The target is a DUF2325 domain-containing protein from Marispirochaeta.

Target sequence: MKIVIAGGIKSMERQYKELSRQHGAKCTLFNRNVPDLAKRIRNANAVIVFTNEVSHKMASNCSKTCKKYSICIRRLSSSSMCKLEQALTEIVSNQKSA

Starting nanobody, numbered sequentially along the chain: QVQLQESGGGLVQAGDSLRLSCTTSGSTSSIIRVGWFRQAPGEEREFGASIGRYGGATYADSVKGRFTISRDNAKNTVYLQMNSLKAEDTAVYYCAAAEIPILIETGGAKYWGQGTQVTVSS

In silico complex, binder last:
Amino acid sequence: MKIVIAGGIKSMERQYKELSRQHGAKCTLFNRNVPDLAKRIRNANAVIVFTNEVSHKMASNCSKTCKKYSICIRRLSSSSMCKLEQALTEIVSNQKSA
Amino acid sequence: QVQLQESGGGLVQAGDSLRLSCTTSGSTSSIIRVGWFRQAPGEEREFGASIGRYGGATYADSVKGRFTISRDNAKNTVYLQMNSLKAEDTAVYYCAAAEIPILIETGGAKYWGQGTQVTVSS
């Protein structure tokens, strides 16, 4: 399972990747609204956006791209490991039950 | 080896609150999620709530908004705060622990407590 994480704290990247891996996911982290972001989202199973850590433009790009390609998106108001853990569990549980 | 000990069960009236505790002990470093399942008489054990190492919680739809799972890592204890209890919440409540990040079915649990009875009278 592939996920895109938009935002987050750069020094926490290893922890984000390890937590994702424990949930059976490979994550790619983006802290800027770059052209490769939409391509990566198109190929992802889900997108997690840390809304307090991305620009309005980046959040809008994520939302529009996810809507266009029917990609699951979660918007989190905090980049805490707690919120990421909850989001990953929900994403994986919904995909297995679907 | 991990031991789970539940406490806090009892008899309450509909609308009341009750807090369950689950204390973990032993070789807990491999535990990724702790949660609560419940079993009413004549029914299968069903998922209630679970919480991960970082506090990320998930809930069954039937308890969402009424139950809150939390943890105190200093005490190795997971709590289930049960508010607005209904007769339908009457069950034996089991603490469960998993070494995997998903605990929504009994097969995900590696360790179980002995259970604590919760009875809600109308």
């Amino acid at each position: 399972m592939k996920i895109v994480i938009a935002g987050g704290i750069k020094s926490m990247e290893r922890q984000y990747k390890e937590l994702s891996r424990q949930h059976g996911a490979k994550c790619t982290l983006f802290n800027r609204n770059v052209p490769d972001l939409a391509k990566r989202i198109r190929n992802a199973n889900a997108v997690i956006v840390f809304t307090n850590e991305v620009s309005h433009k980046m959040a809008s790009n994520c939302s529009k791209t996810c809507k266009k390609y029917s990609i699951c998106i979660r918007r989190l108001s905090s980049s805490s490991m707690c919120k990421l853990e909850q989001a990953l569990t929900e994403i994986v549980s919904n995909q297995k039950s679907a | 080896q991990v031991q789970l000990q539940e406490s806090g069960g009892g008899l309450v009236q509909a609308g009341d609150s009750l807090r369950l505790s689950c204390t973990t002990s032993g070789s807990t470093s491999s535990i990724i999620r702790v949660g609560w399942f419940r079993q009413a008489p004549g029914e299968e054990r069903e998922f209630g709530a679970s919480i991960g190492r970082y506090g990320g919680a998930t809930y069954a739809d039937s308890v969402k908004g009424r139950f809150t799972i939390s943890r105190d890592n200093a005490k190795n204890t997971v709590y289930l705060q049960m508010n607005s209890l209904k007769a339908e919440d009457t069950a034996v409540y089991y603490c469960a622990a998993a070494e995997i990040p998903i605990l929504i079915e009994t097969g995900g649990a590696k360790y179980w407590g002995q259970g604590t009875q919760v009875t809600v009278s109308s």

All structures and binding outcomes here are computed, and none has been measured.

## Variant 1: position 52

The edit is G to P at position 52 in CDR2, where the glycine grazes the target's E85. Predicted affinity falls sharply, and the starting design remains the current lead. No reliable pose emerges. Proline adds bulk and restricts the backbone, either of which could disturb the neighboring binder residues 53 to 56, all hydrogen bonded to E85 through the backbone.

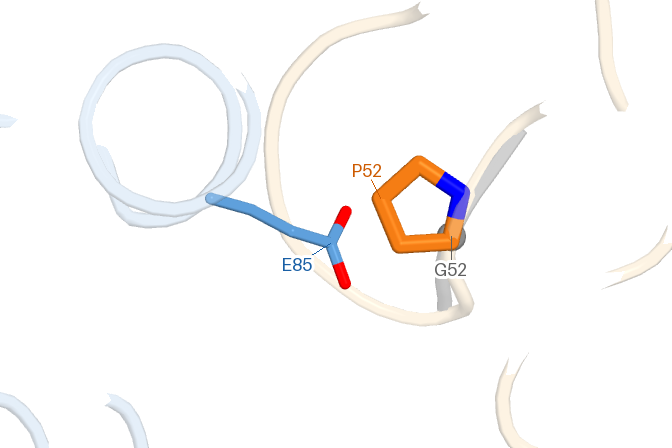
G to P at position 52, overlaid on the lead's pose near target E85, with the old residue gray, the new one orange and the target blue. Each close-up shows one of several predicted models, with close polar atoms joined by dashes; the discussion ignores those that don't recur across predictions.

## Variant 2: positions 54 and 58

Y becomes M at position 54, and T becomes H at position 58, both in CDR2. Y54 rests against target L19, M81 and E85 and makes a backbone hydrogen bond to E85, while T58 only brushes target T89. The variant comes out far behind in the prediction. Its placement is uncertain. Flexible methionine may replace a flat ring poorly, but the edits cannot be judged separately.

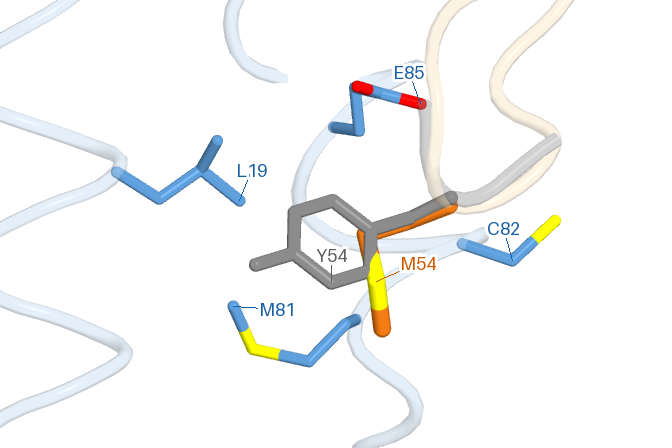
Y to M at position 54, overlaid on the lead's pose beside target L19, M81, C82 and E85.

## Variant 3: positions 34 and 54

The edits are V to M at position 34 and Y to F at position 54. V34, in CDR1, has no lasting target contact, whereas Y54 covers the target's L19/M81/E85 patch. The pair is computed to be strongly unfavorable, and no dependable pose results. Phenylalanine lacks only the hydroxyl, and Y54's hydrogen bond uses the backbone, so the contacts do not explain the loss.

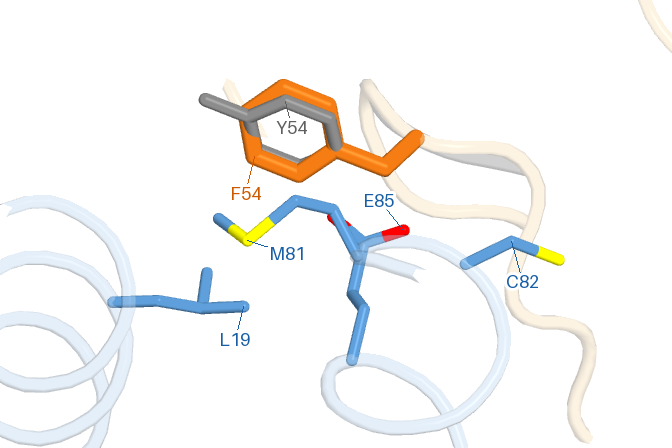
Y to F at position 54, overlaid on the lead's pose among target L19, M81, C82 and E85.

## Variant 4: positions 33 and 55

R changes to Y at position 33 in CDR1, and G to K at position 55. R33 hydrogen bonds to target T89, and G55's backbone to target E85. This variant is a poorer predicted binder. Both bonds survive, Y33 adds a hydrogen bond to target H23 and packing against H23 and E85, and binder A57 gains a backbone bond to target Q86. These gains leave the result unexplained, though losing arginine's charge near E85 or glycine's flexibility could matter.

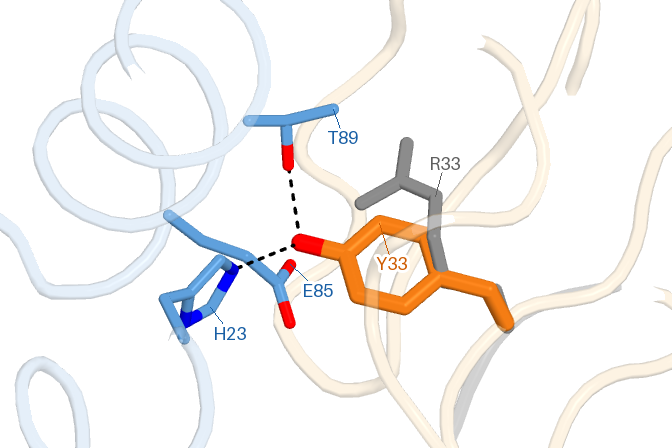
R to Y at position 33, with target H23, E85 and T89.

## Variant 5: positions 54 and 56

The edits are Y to W at position 54 and G to A at position 56. Y54 lies against target L19, M81 and E85, and both residues bond to E85 through the backbone. Predicted affinity rises, making this the current lead. W54 keeps the same partners, while A56 retains its bond and adds packing against target E85 and Q86. The broader ring may cover the hydrophobic patch better, and the methyl may fill a small gap, but neither edit is isolated.

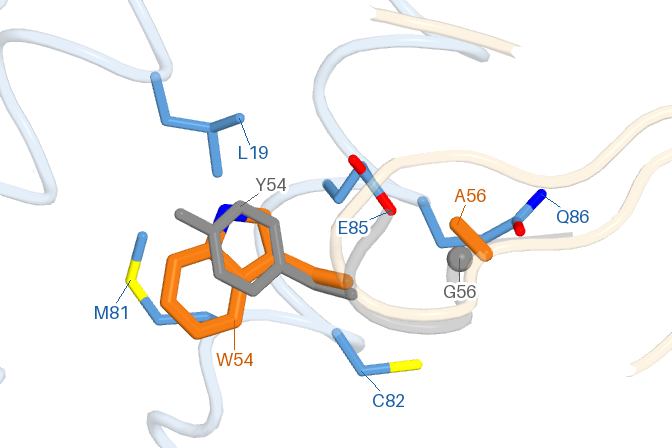
Y to W at position 54 and G to A at position 56, with target L19, M81, C82, E85 and Q86.

## Variant 6: position 101

P becomes Y at position 101 in CDR3, where the proline sits against target H23. The edit is predicted to destabilize the complex. Y101 still touches H23 and also reaches target V92. Proline's rigidity may help shape the loop, a role that extra contact would not replace.

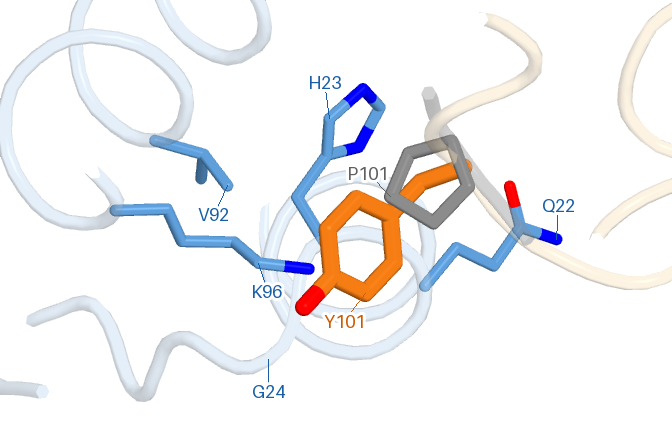
P to Y at position 101, with target Q22, H23, G24, V92 and K96.

## Variant 7: positions 54 and 56

W changes to R at position 54, and A to N at position 56. W54 covers target L19, M81 and E85, A56 touches E85 and Q86, and both make backbone bonds to E85. The result is a much poorer predicted binder, with no trustworthy pose. Charged arginine probably suits leucine and methionine poorly, despite the nearby glutamate, and asparagine may be too large.

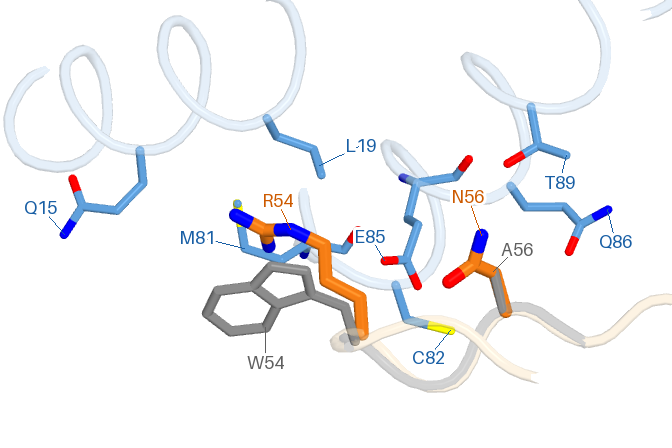
W to R at position 54 and A to N at position 56, overlaid on the lead's pose near target L19, M81, E85 and Q86.

## Variant 8: positions 52 and 54

The edits are G to S at position 52 and W to F at position 54. G52 skims target E85, and W54 lies on the L19/M81/E85 patch. Predicted affinity drops steeply. The variant has no well-defined placement. Both positions have figured in earlier losses, so crowding at 52, a smaller ring at 54, or both could be responsible.

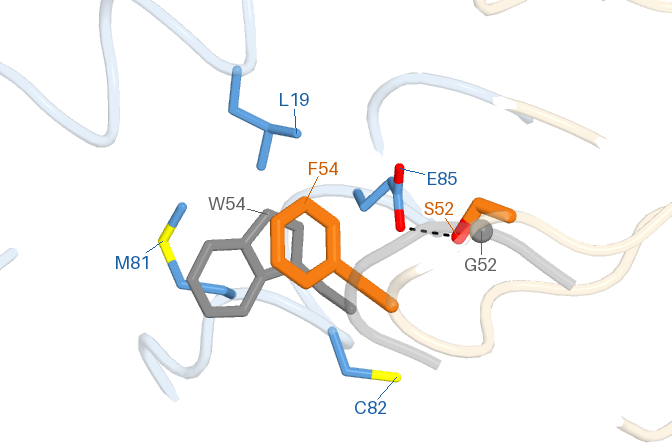
W to F at position 54 and G to S at position 52, with target L19, M81, C82 and E85.

## Variant 9: positions 54 and 101

W returns to Y at position 54, and P becomes F at position 101. W54 contacts target L19, M81 and E85, and P101 contacts target H23. The combination comes out far behind in the prediction. Y54 keeps those partners and the backbone bond and adds target C82, while F101 touches target Q22, H23 and V92. The wider contacts do not account for the loss, which may reflect giving up both the larger ring and proline's rigidity.

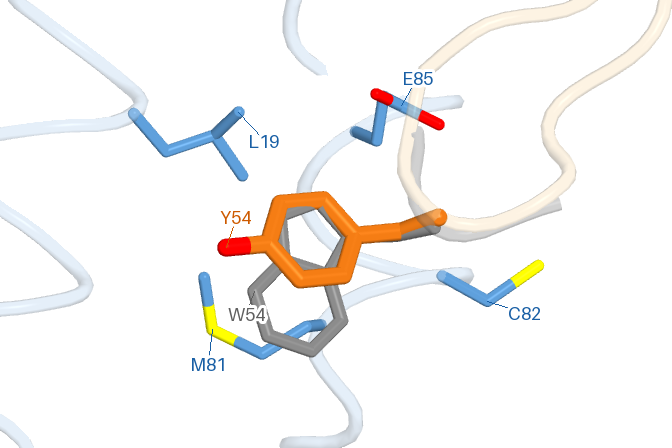
W to Y at position 54, with target L19, M81, C82 and E85.

## Variant 10: positions 52 and 55

G becomes E at position 52, and G becomes A at position 55. G52 lightly touches target E85, to which G55 makes a backbone bond. These edits are predicted to destabilize the complex severely, and no credible pose is found. A new carboxylate could repel E85, and replacing two glycines could strain the loop.

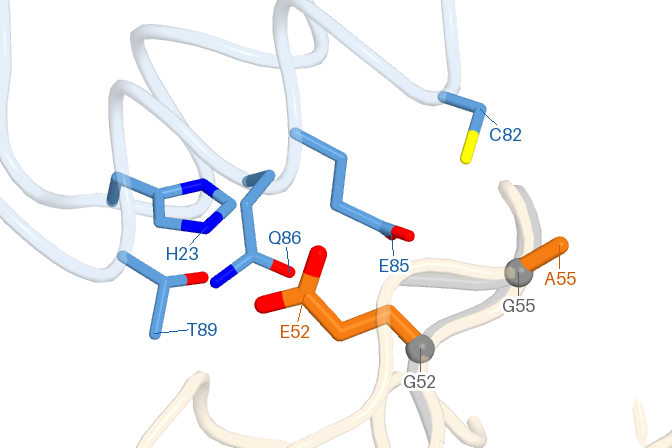
G to E at position 52 and G to A at position 55, overlaid on the lead's pose near target E85, Q86 and T89.

## Variant 11: positions 32 and 53

The edits are I to F at position 32 in CDR1 and R to Y at position 53 in CDR2. I32 leans on target Q22, and R53 bonds to target E85 through the backbone. The pair is computed to be unfavorable. F32 and Y53 keep those same contacts, which offer no explanation, although the rings add bulk without finding new partners.

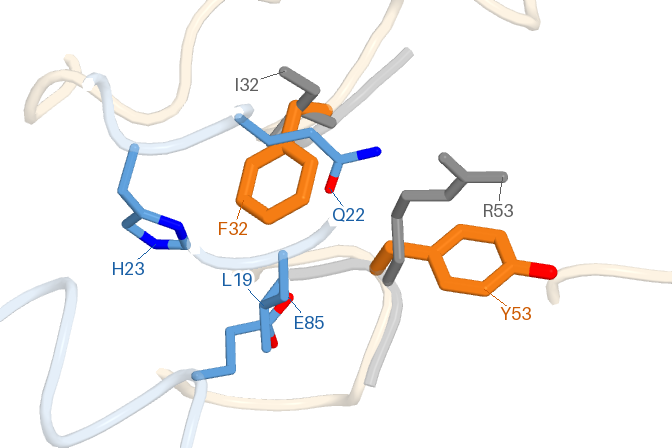
I to F at position 32 and R to Y at position 53, with target L19, Q22, H23 and E85.

## Variant 12: positions 34 and 102

V changes to M at position 34, and I to L at position 102 in CDR3. V34 has no persistent target contact, and in the current lead I102 touches target V92. The variant comes out ahead in the prediction and becomes the current lead, keeping W54 and A56. M34 stays off the target, while L102 packs against target V92, S93 and K96. Leucine branches farther from the backbone and may fit this helical surface better, though an indirect contribution from M34 remains possible.

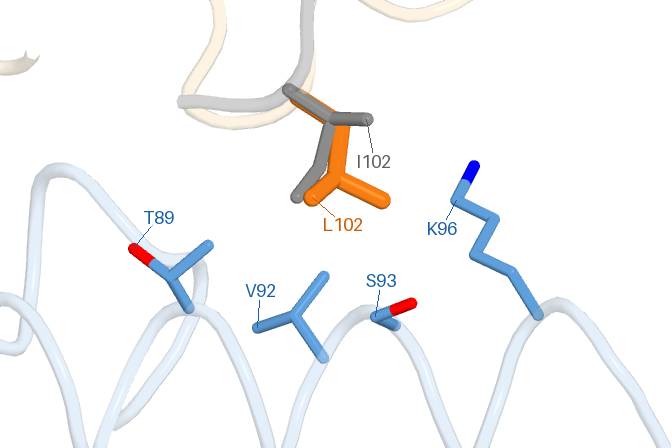
I to L at position 102, with target T89, V92, S93 and K96.

## Variant 13: positions 52 and 56

G becomes N at position 52, and A becomes H at position 56. G52 grazes target E85, while A56 bonds to it through the backbone and nestles against E85 and Q86. Predicted affinity falls a long way. No pose is reliable, perhaps because the larger side chains keep CDR2 from approaching the helix.

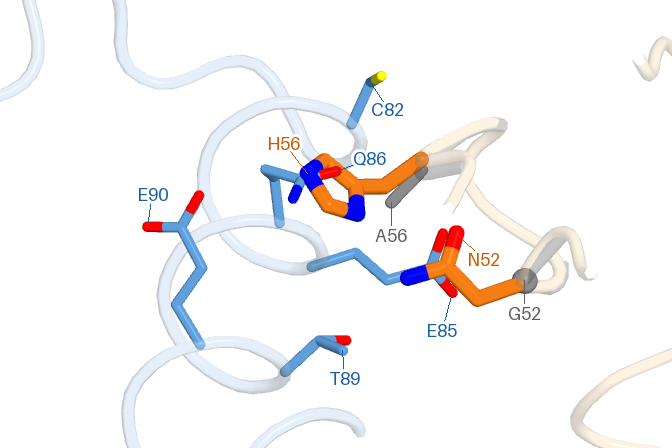
A to H at position 56 and G to N at position 52, overlaid on the lead's pose near target E85, Q86 and T89.

## Variant 14: positions 32 and 52

The edits are I to N at position 32 and G to S at position 52. I32 rests on target Q22, and G52 just reaches target E85. This is a far poorer predicted binder, without a settled pose. Serine now accompanies a large loss even with W54 intact, suggesting little tolerance at 52, though removing isoleucine's nonpolar surface may contribute.

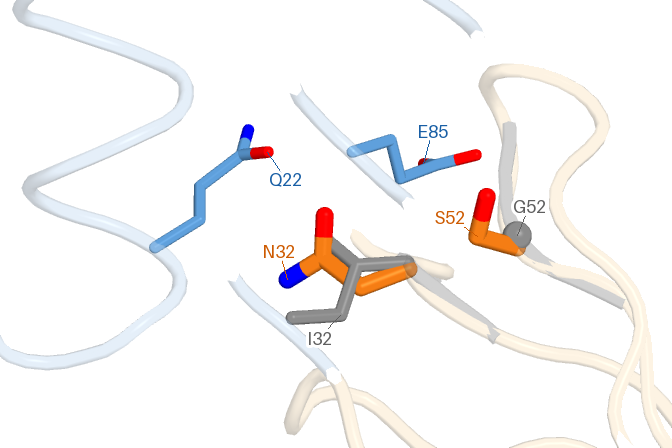
I to N at position 32 and G to S at position 52, overlaid on the lead's pose beside target Q22 and E85.

## Variant 15: positions 52 and 56

G changes to D at position 52, and A to L at position 56. G52 brushes target E85, and A56 supplies a backbone bond to E85 and packing against E85 and Q86. The edits are computed to be highly unfavorable. The binder's placement is unresolved. Aspartate may repel E85, and leucine may overfill a space that suits a methyl group.

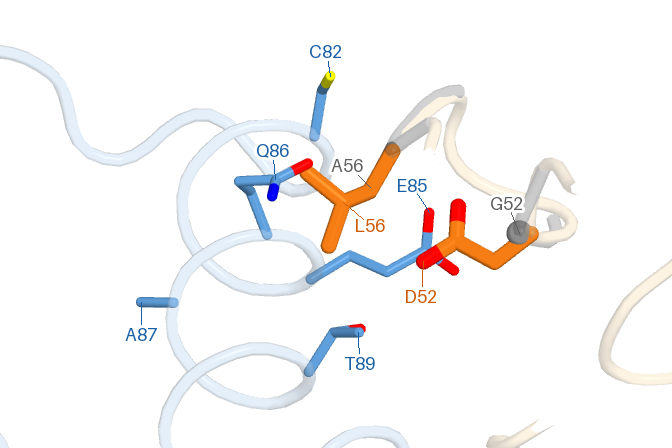
A to L at position 56 and G to D at position 52, overlaid on the lead's pose near target E85, Q86 and T89.

## Variant 16: position 53

R becomes N at position 53, where the arginine's contact is a backbone hydrogen bond to target E85. The edit is predicted to stabilize the complex and is carried forward. N53 keeps the bond, so the contacts do not explain the gain. Asparagine may favor the loop's turn, or cost less to immobilize than a long arginine.

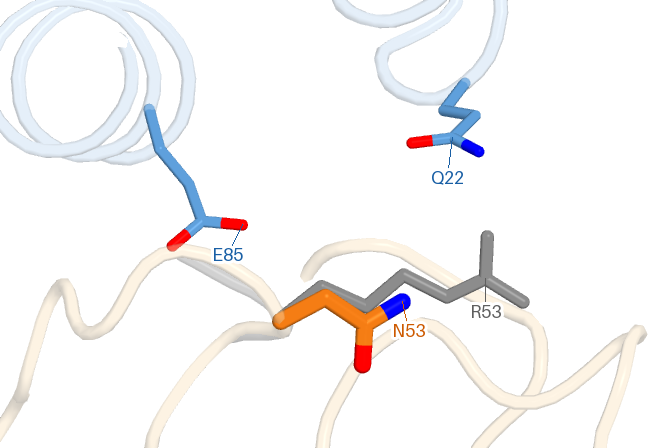
R to N at position 53, with target Q22 and E85.

## The resulting design

Variant 16 is the best overall, combining V to M at position 34, R to N at 53, Y to W at 54, G to A at 56 and I to L at 102. It is a much better predicted binder than the starting design, and its modelled interface is moderately confident.

Final sequence: QVQLQESGGGLVQAGDSLRLSCTTSGSTSSIIRMGWFRQAPGEEREFGASIGNWGAATYADSVKGRFTISRDNAKNTVYLQMNSLKAEDTAVYYCAAAEIPLLIETGGAKYWGQGTQVTVSS

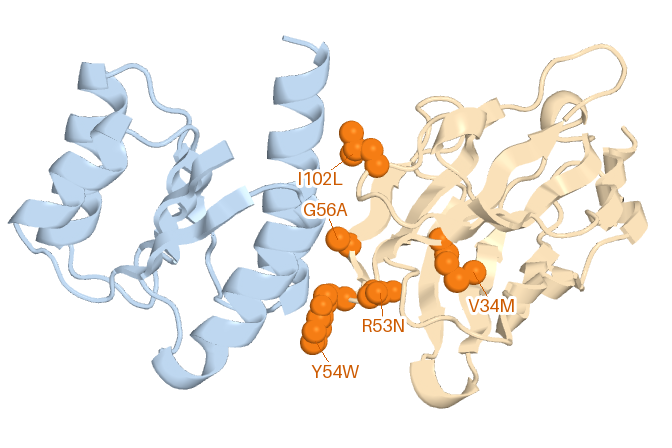
The whole final complex, with the target pale blue, the binder pale orange and side chains differing from the start as orange spheres.

## What the predictions favor

The target offers a helical surface centered on E85, which hydrogen bonds to the backbone of binder residues 53 to 56, while binder A57's backbone bonds to target Q86. The predictions favor a compact CDR2 here: glycine at 52 and 55, asparagine at 53, tryptophan at 54 against target L19 and M81, and alanine at 56.

Around this core, they favor nonpolar I32 against target Q22, R33 hydrogen bonding to target T89, rigid P101 against target H23, and L102 against target V92, S93 and K96. Binder M34 is compatible but makes no steady contact.

The clearest thing to avoid is replacing G52, since every variant that does so is predicted to bind far more weakly. Also disfavored are M, F or R at 54, side chains larger than alanine at 56, and aromatic rings at 101, although most of that evidence comes from paired edits. Added contacts alone do not reliably raise predicted affinity.